A binder at this site must cover a hydrophobic patch, satisfy the exposed backbone of a β-strand and accommodate the charged side chains around both. The target is a quinol monooxygenase from Oxalobacteraceae, and the binder is a 125-residue nanobody.

Target sequence: MLVFSVTLTAKPDAGPALIELAAMLAPLSRAEPGCIRYDFLQSPHTPNKFVFFELWKSRADLDEHFQTSHFKTLAEQLPALIDGEAEAVSYETEGPKPGF

Starting nanobody: EVQLLESGGGLVQPGGSLRLSCAASGFDLRDYSMSWVRQAPGKGPEWVSGIDGFIGKTYYARSVKGRFTISRDNSKNTLYLQMNSLRAEDTAVYYCARHRPSLFVKNWESNIDYRGQGTLVTVSS

Here is the predicted structure of the unmutated complex.
Amino acid sequence: MLVFSVTLTAKPDAGPALIELAAMLAPLSRAEPGCIRYDFLQSPHTPNKFVFFELWKSRADLDEHFQTSHFKTLAEQLPALIDGEAEAVSYETEGPKPGF
Amino acid sequence: EVQLLESGGGLVQPGGSLRLSCAASGFDLRDYSMSWVRQAPGKGPEWVSGIDGFIGKTYYARSVKGRFTISRDNSKNTLYLQMNSLRAEDTAVYYCARHRPSLFVKNWESNIDYRGQGTLVTVSS
């Protein structure tokens, strides 16, 4: 399993547009066969900070996600809405286990 | 440990070709955007070409577009720069550079966290 995390800083006043873009495209990502989890999250203390938190069955499934039209739409529109880079990290994991 | 090892530099005549290689270890090239940066004697660094890690889209400085091709072989974890129609102004030390993890790169001149030791390319008659 693969955890994929993308951290974003929205430009001033771009938060609503970013939320709308993610709301439109996230259901399409969740419908992909390889997608286990796809969350778009906002920091309560830093309102212009957002995170995509994703869980994929494999790296091959994440690679297929990058070839979808909805991902390409996100990648085309996102740069205009954010300051700095879309910081992205991935982690290989055996899968979800109870925390305790 | 992250390592970047450039090779393939040398002396070449104008109009000639070289292929530079960058062997990466300690990380997967697919996870990172990568660049070639060059530094000519007495000048500052100049970004040459980049490839984003996730989408694999390629980008070129105007000075090299149409002459240079960046590519990667993910099975060998190796980045390449094919340089054709070489000119005297291409003479520089060429560095392979890794960008900090990002879905895409907005500014190719920033967010470099690792750079190799470089390989010298000399274009001379």

All structures are predictions, and each effect on binding is computed from the modelled interface rather than measured. Numbering is sequential along each chain, without an antibody scheme. Every replacement is made in the binder, whose binding loops are CDR1, CDR2 and CDR3, and is compared with the running best.

## Round 1: Phe54 and Asn107

Phe54 in CDR2 rests against target Phe4, Phe66 and Ala88, while Asn107 in CDR3 grazes target Glu85. What follows from isoleucine in place of Phe54 and threonine in place of Asn107?

Result: The predicted effect is about neutral, so the starting design stays. Ile54 meets target Phe66 and Phe71, and the Thr107 backbone hydrogen-bonds to Glu85. Binder Ile55 loses Phe71, while binder Leu103 gains target Val6. The gains and losses may cancel.

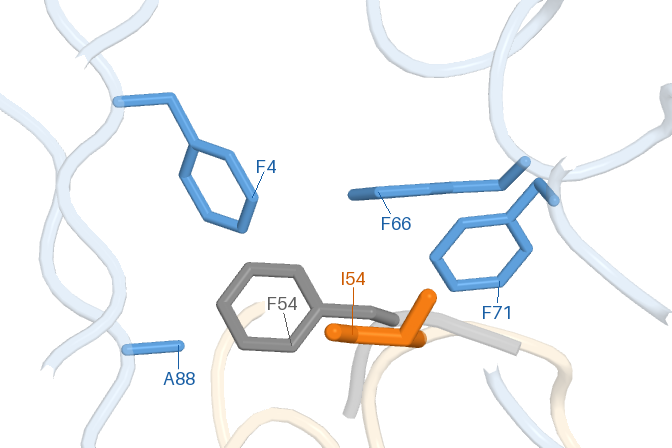
Isoleucine (orange) in place of Phe54 (gray), with target Phe4, Phe66, Phe71 and Ala88 (blue). Dashes in these pictures mark polar contacts in a single prediction; the description keeps to bonds found in a majority of the models.

## Round 2: Leu103

Leu103 in CDR3 touches target Phe4 and Phe71 and forms a backbone-to-backbone hydrogen bond with Ala86. How does histidine in place of Leu103 fare?

Result: The predicted effect is negative, and leucine stays. The variant cannot be placed reliably on the target. A polar ring probably suits these hydrophobic neighbours poorly.

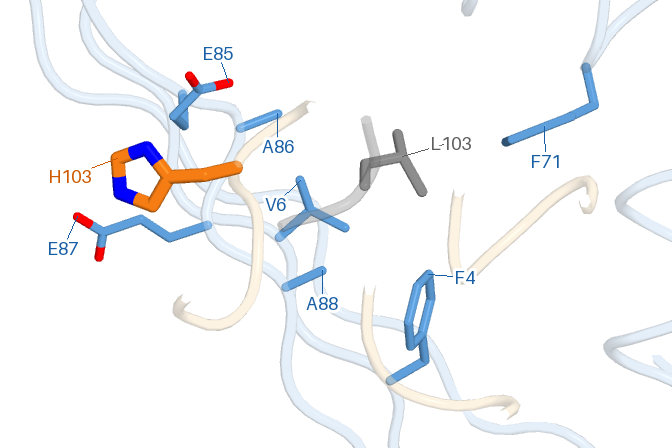
Histidine in place of Leu103, overlaid on the earlier pose near target Phe4, Phe71 and Ala86.

## Round 3: Lys106

Lys106 in CDR3 hydrogen-bonds to the backbone of target Pro79 and Ile82, contacts Glu85 and lies near the like-charged Lys11. What does arginine in place of Lys106 do?

Result: The prediction is essentially unchanged, and lysine is retained. Arginine keeps the same partners and adds target Gly84, but the backbone bond to Glu85 disappears, as does a salt bridge from binder Arg30 to target Asp63. Either long, positive side chain seems able to serve here.

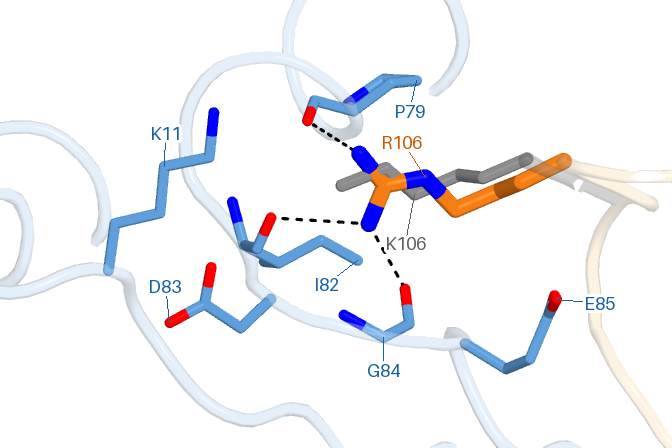
Arginine in place of Lys106, with target Lys11, Pro79, Ile82, Gly84 and Glu85.

## Round 4: Ile55 and Val105

Ile55 in CDR2 leans on target Phe71, and Val105 in CDR3 just reaches target Glu85. What happens with leucine in place of each?

Result: The pair has a positive predicted effect and is carried forward. Leu55 spans target Phe66 and Phe71, and Leu105 settles against Glu85. Binder Phe54 also gains target Arg59, and binder Leu103 gains Phe66. Fuller packing is the likely reason, though neither replacement can be credited alone.

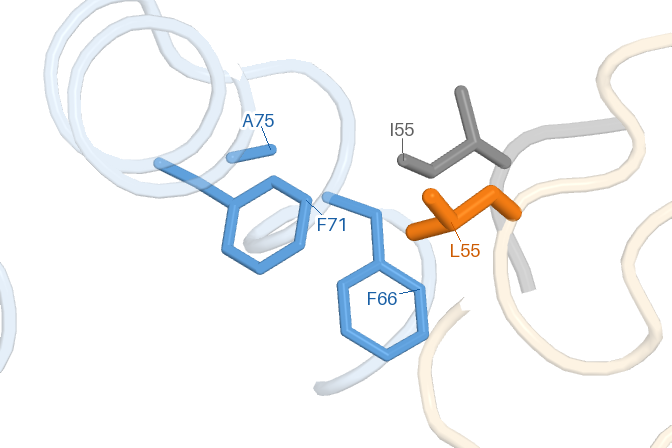
Leucine in place of Ile55, with target Phe66, Phe71 and Ala75.

## Round 5: Asp28 and Gly53

Asp28 in CDR1 has no lasting target contact, and Gly53 in CDR2 brushes target Arg59. What comes of histidine in place of Asp28 and aspartate in place of Gly53?

Result: The predicted effect is strongly negative, and both are dropped. No dependable binding arrangement emerges. CDR2 may need glycine's small size or backbone freedom, but the histidine could also be responsible.

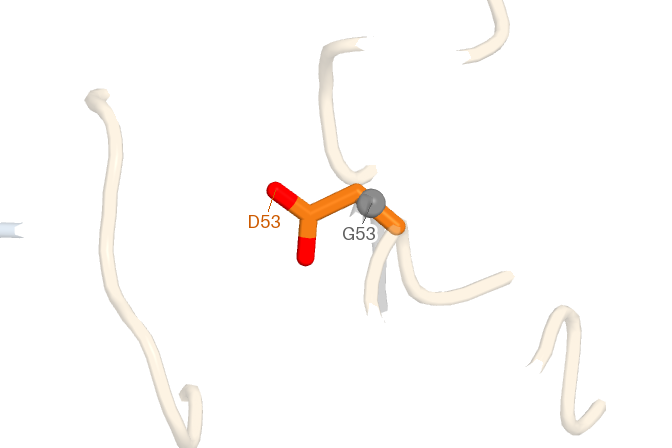
Aspartate in place of Gly53, with no target residue near enough to draw.

## Round 6: Asp52

Asp52 in CDR2 makes no consistent contact with the target. What is the effect of leucine in place of Asp52?

Result: Leu52 joins the running best with a positive predicted effect. It has no consistent target partner either, so contacts do not explain the gain. It might help shape the loop carrying Phe54 and Leu55.

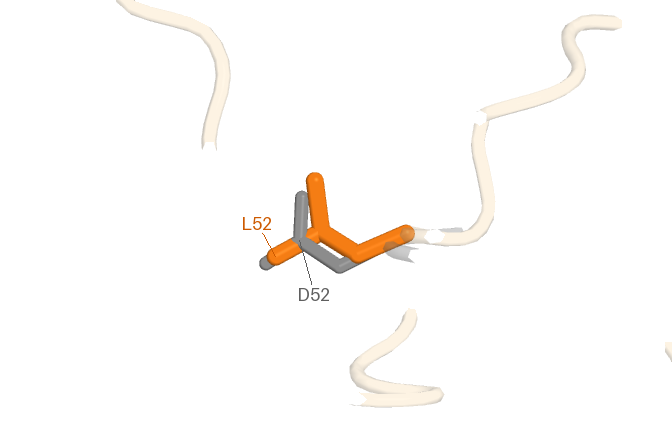
Leucine in place of Asp52, with no target residue near enough to draw.

## Round 7: Arg30

Arg30 in CDR1 lies against target Arg59 despite their like charges, and hydrogen-bonds to it through its own backbone. How does glutamate in place of Arg30 fare?

Result: The predicted effect is negative, so arginine remains. Glu30 keeps the backbone bond and forms a salt bridge with Arg59. That looks favorable, leaving the loss unexplained by the contacts.

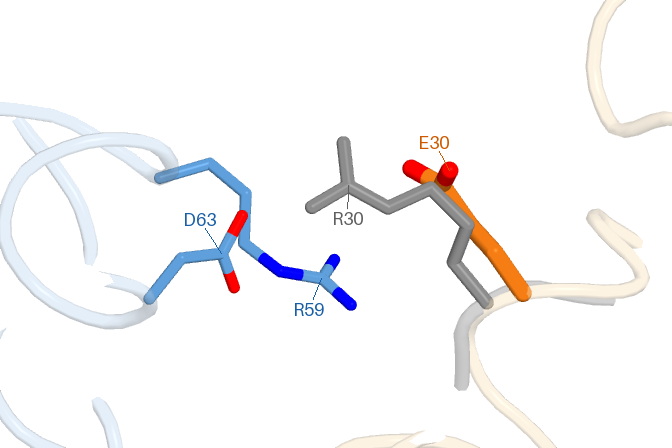
Glutamate in place of Arg30, with target Arg59 and Asp63.

## Round 8: Met34

Met34 in CDR1 has no regular partner on the target. What does threonine in place of Met34 do?

Result: The effect is predicted to be positive, and Thr34 is kept. It also stays off the target, but binder Lys106 now touches target Gly84 and hydrogen-bonds to its backbone. This suggests an indirect influence on loop position.

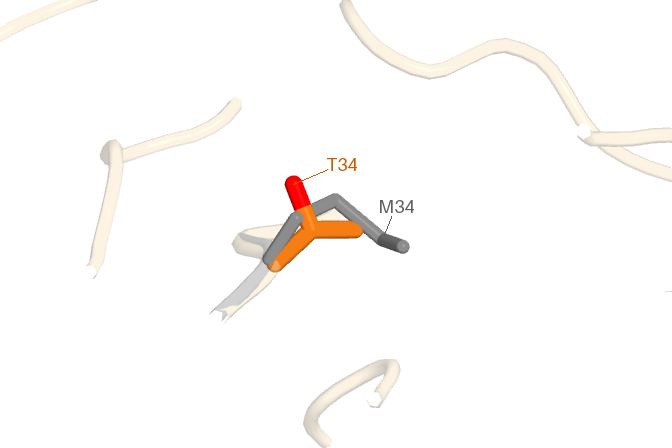
Threonine in place of Met34, with no target residue near enough to draw.

## Round 9: Phe54

Phe54 now contacts target Phe4, Arg59, Phe66, Ala88, Val89 and Ser90. What happens with valine in place of Phe54?

Result: A large negative predicted effect rules out the replacement. The complex has no trustworthy arrangement, plausibly because valine is too short to span the surface that the ring covers.

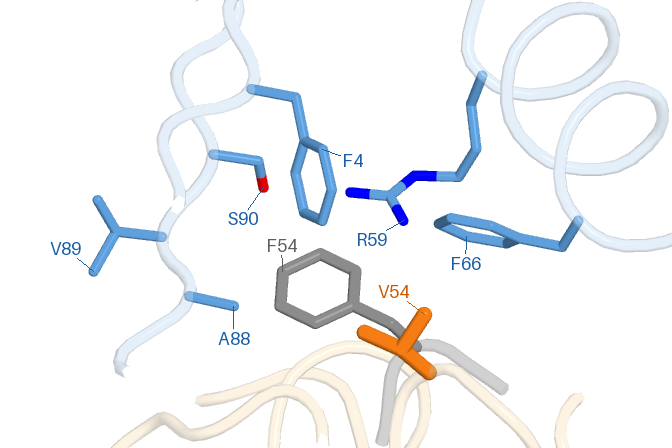
Valine in place of Phe54, with target Phe4, Arg59, Phe66 and Ala88 to Ser90.

## Round 10: Phe54

Phe54 still bridges target Phe4, Arg59, Phe66 and the strand from Ala88 to Ser90. What about leucine in place of Phe54?

Result: The predicted effect is negative, and phenylalanine stays. Leucine holds only Phe4 and Phe66. Binder Ser102 gains a hydrogen bond to target Ala86, but binder Asp31 loses one to Ser90, and binder Lys106 stops packing against target Gly84. The ring's reach probably matters. Isoleucine was tolerated in round 1, but alongside another replacement and when Phe54 covered less.

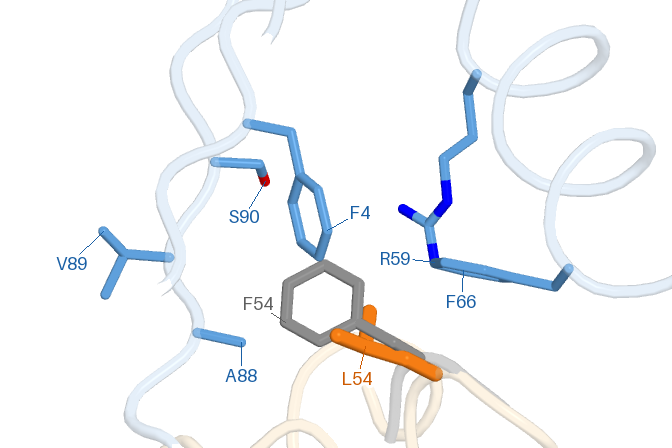
Leucine in place of Phe54, with target Phe4, Arg59, Phe66 and Ala88 to Ser90.

## Round 11: Ser102 and Leu103

In CDR3, Ser102 skims target Glu85 to Ala88, while Leu103 touches target Phe66 and Phe71 and pairs with the Ala86 backbone. What follows from methionine in place of Ser102 and tyrosine in place of Leu103?

Result: Together they have a strongly negative predicted effect and are discarded. The binder's placement becomes uncertain. Added bulk may disrupt the backbone pairing, and a polar ring at position 103 echoes round 2, though the two contributions cannot be separated.

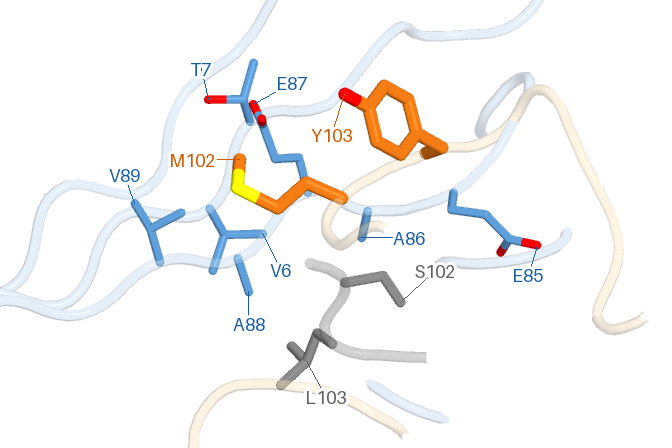
Methionine in place of Ser102 and tyrosine in place of Leu103, overlaid on the earlier pose near target Val6 and Glu85 to Val89.

## Round 12: Glu109 and Asn111

In CDR3, Glu109 has no stable target contact, and Asn111 lightly touches target Glu85. What does threonine in place of each do?

Result: The predicted effect is positive, and both enter the running best. Thr111 rests on Glu85, while Thr109 remains without a target partner. Binder Leu103 regains target Phe4, and binder Lys106 loses its packing against target Gly84. Closer packing or less negative charge near Glu85 could explain the pair's benefit.

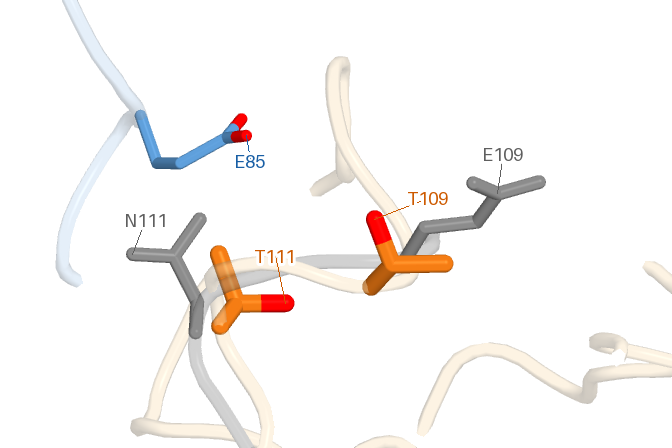
Threonines in place of Glu109 and Asn111, with target Glu85.

## Round 13: Arg30

Arg30 remains near the positive charge of target Arg59, bonded to that residue through its backbone. How does aspartate in place of Arg30 fare?

Result: Aspartate is set aside, its predicted effect being negative. The backbone bond survives and the like-charge pairing is gone, so the contacts again offer no explanation.

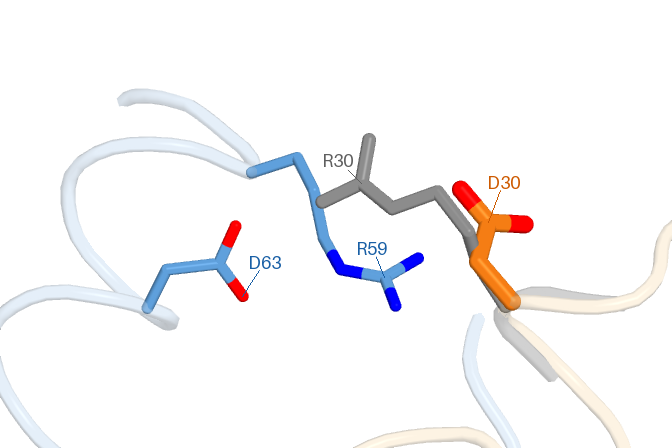
Aspartate in place of Arg30, with target Arg59 and Asp63.

## Round 14: Arg30 and Leu55

Arg30 has its backbone bond to target Arg59, and Leu55 covers target Phe66 and Phe71. What comes of serine in place of Arg30 and valine in place of Leu55?

Result: The predicted effect is sharply negative, and neither is kept. Both positions retain those partners, but binder Phe104 in CDR3 trades target Pro79 and Ala86 for Phe71 and Ala75, and binder Ser102 bonds to the Ala86 backbone. The shorter valine may let the packing shift, although losing arginine could contribute too.

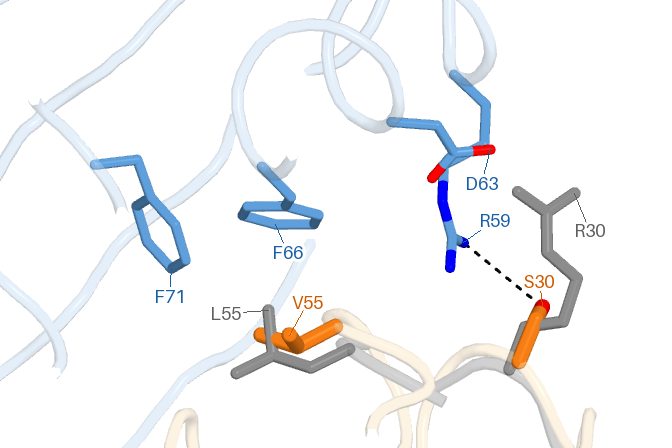
Serine in place of Arg30 and valine in place of Leu55, with target Arg59, Asp63, Phe66 and Phe71.

## Round 15: Phe54 and Leu105

Phe54 sits among target Phe4, Arg59, Phe66 and Ala88 to Ser90, while Leu105 lies against target Glu85. What happens with arginine in place of Phe54 and phenylalanine in place of Leu105?

Result: The running best stands, as the predicted effect is strongly negative. Arg54 forms a salt bridge with target Asp63 and keeps Phe66, but presses against like-charged Arg59 and loses Phe4 and Ala88 to Ser90. Binder Arg30 and Asp31 lose their bonds to Arg59. Phe105 still meets Glu85, and binder Ser102 bonds to target Ala86. A charge in the hydrophobic patch is a plausible cause, but it is not tested alone.

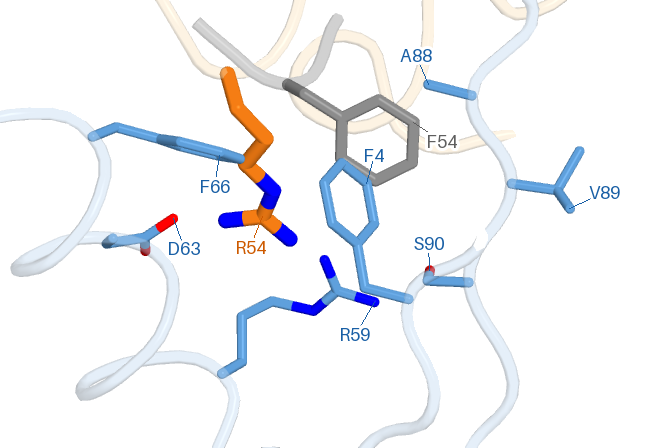
Arginine in place of Phe54, with target Phe4, Arg59, Asp63 and Phe66.

## Round 16: Arg30

Arg30 still makes its backbone bond beside the like charge of target Arg59. What does tyrosine in place of Arg30 do?

Result: The effect is predicted to be negative, and arginine stays. Tyr30 keeps the bond, lies against Arg59 and hydrogen-bonds to target Asp63. These contacts leave the preference for arginine unexplained.

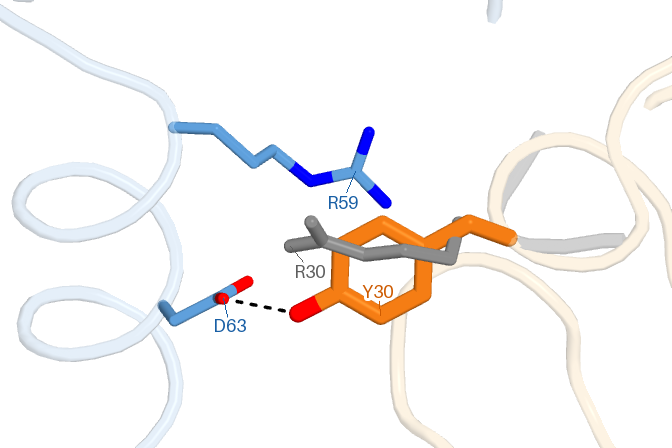
Tyrosine in place of Arg30, with target Arg59 and Asp63.

## What the target wants

The overall best carries Thr34, Leu52, Leu55, Leu105, Thr109 and Thr111. Its predicted binding is far better than that of the start, with moderate confidence in the modelled interface.

Final nanobody: EVQLLESGGGLVQPGGSLRLSCAASGFDLRDYSTSWVRQAPGKGPEWVSGILGFLGKTYYARSVKGRFTISRDNSKNTLYLQMNSLRAEDTAVYYCARHRPSLFLKNWTSTIDYRGQGTLVTVSS

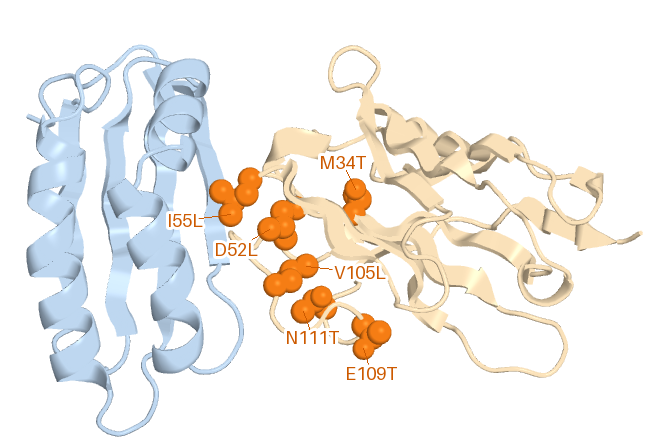
The final complex, with the target pale blue, the binder pale orange and the replaced side chains as orange spheres.

The predictions favor a hydrophobic center on the binder: phenylalanine at 54 and leucines at 55 and 103, together covering target Phe4, Phe66 and Phe71. Beside it, binder Phe104 covers target Leu78, Pro79, Ile82 and Ala86, and binder Pro101 meets target Val89, though neither position is varied here.

Around that center, the favored design pairs its Leu103 backbone with target Ala86 and uses Lys106, where arginine does about as well, to bond to the backbone of target Pro79 and Ile82. Uncharged binder residues at 105, 107 and 111 surround target Glu85, while binder Arg30 and Asp31 engage target Arg59. Thr34 and Leu52 help without steady target contacts.

The predictions disfavor shrinking binder Phe54 once it is broadly packed, putting a polar ring at 103, and exchanging Arg30 for an apparently better charge match. Charge at 53 or 54, bulk at 102 and a shorter side chain at 55 also look risky, though that evidence comes only from paired replacements.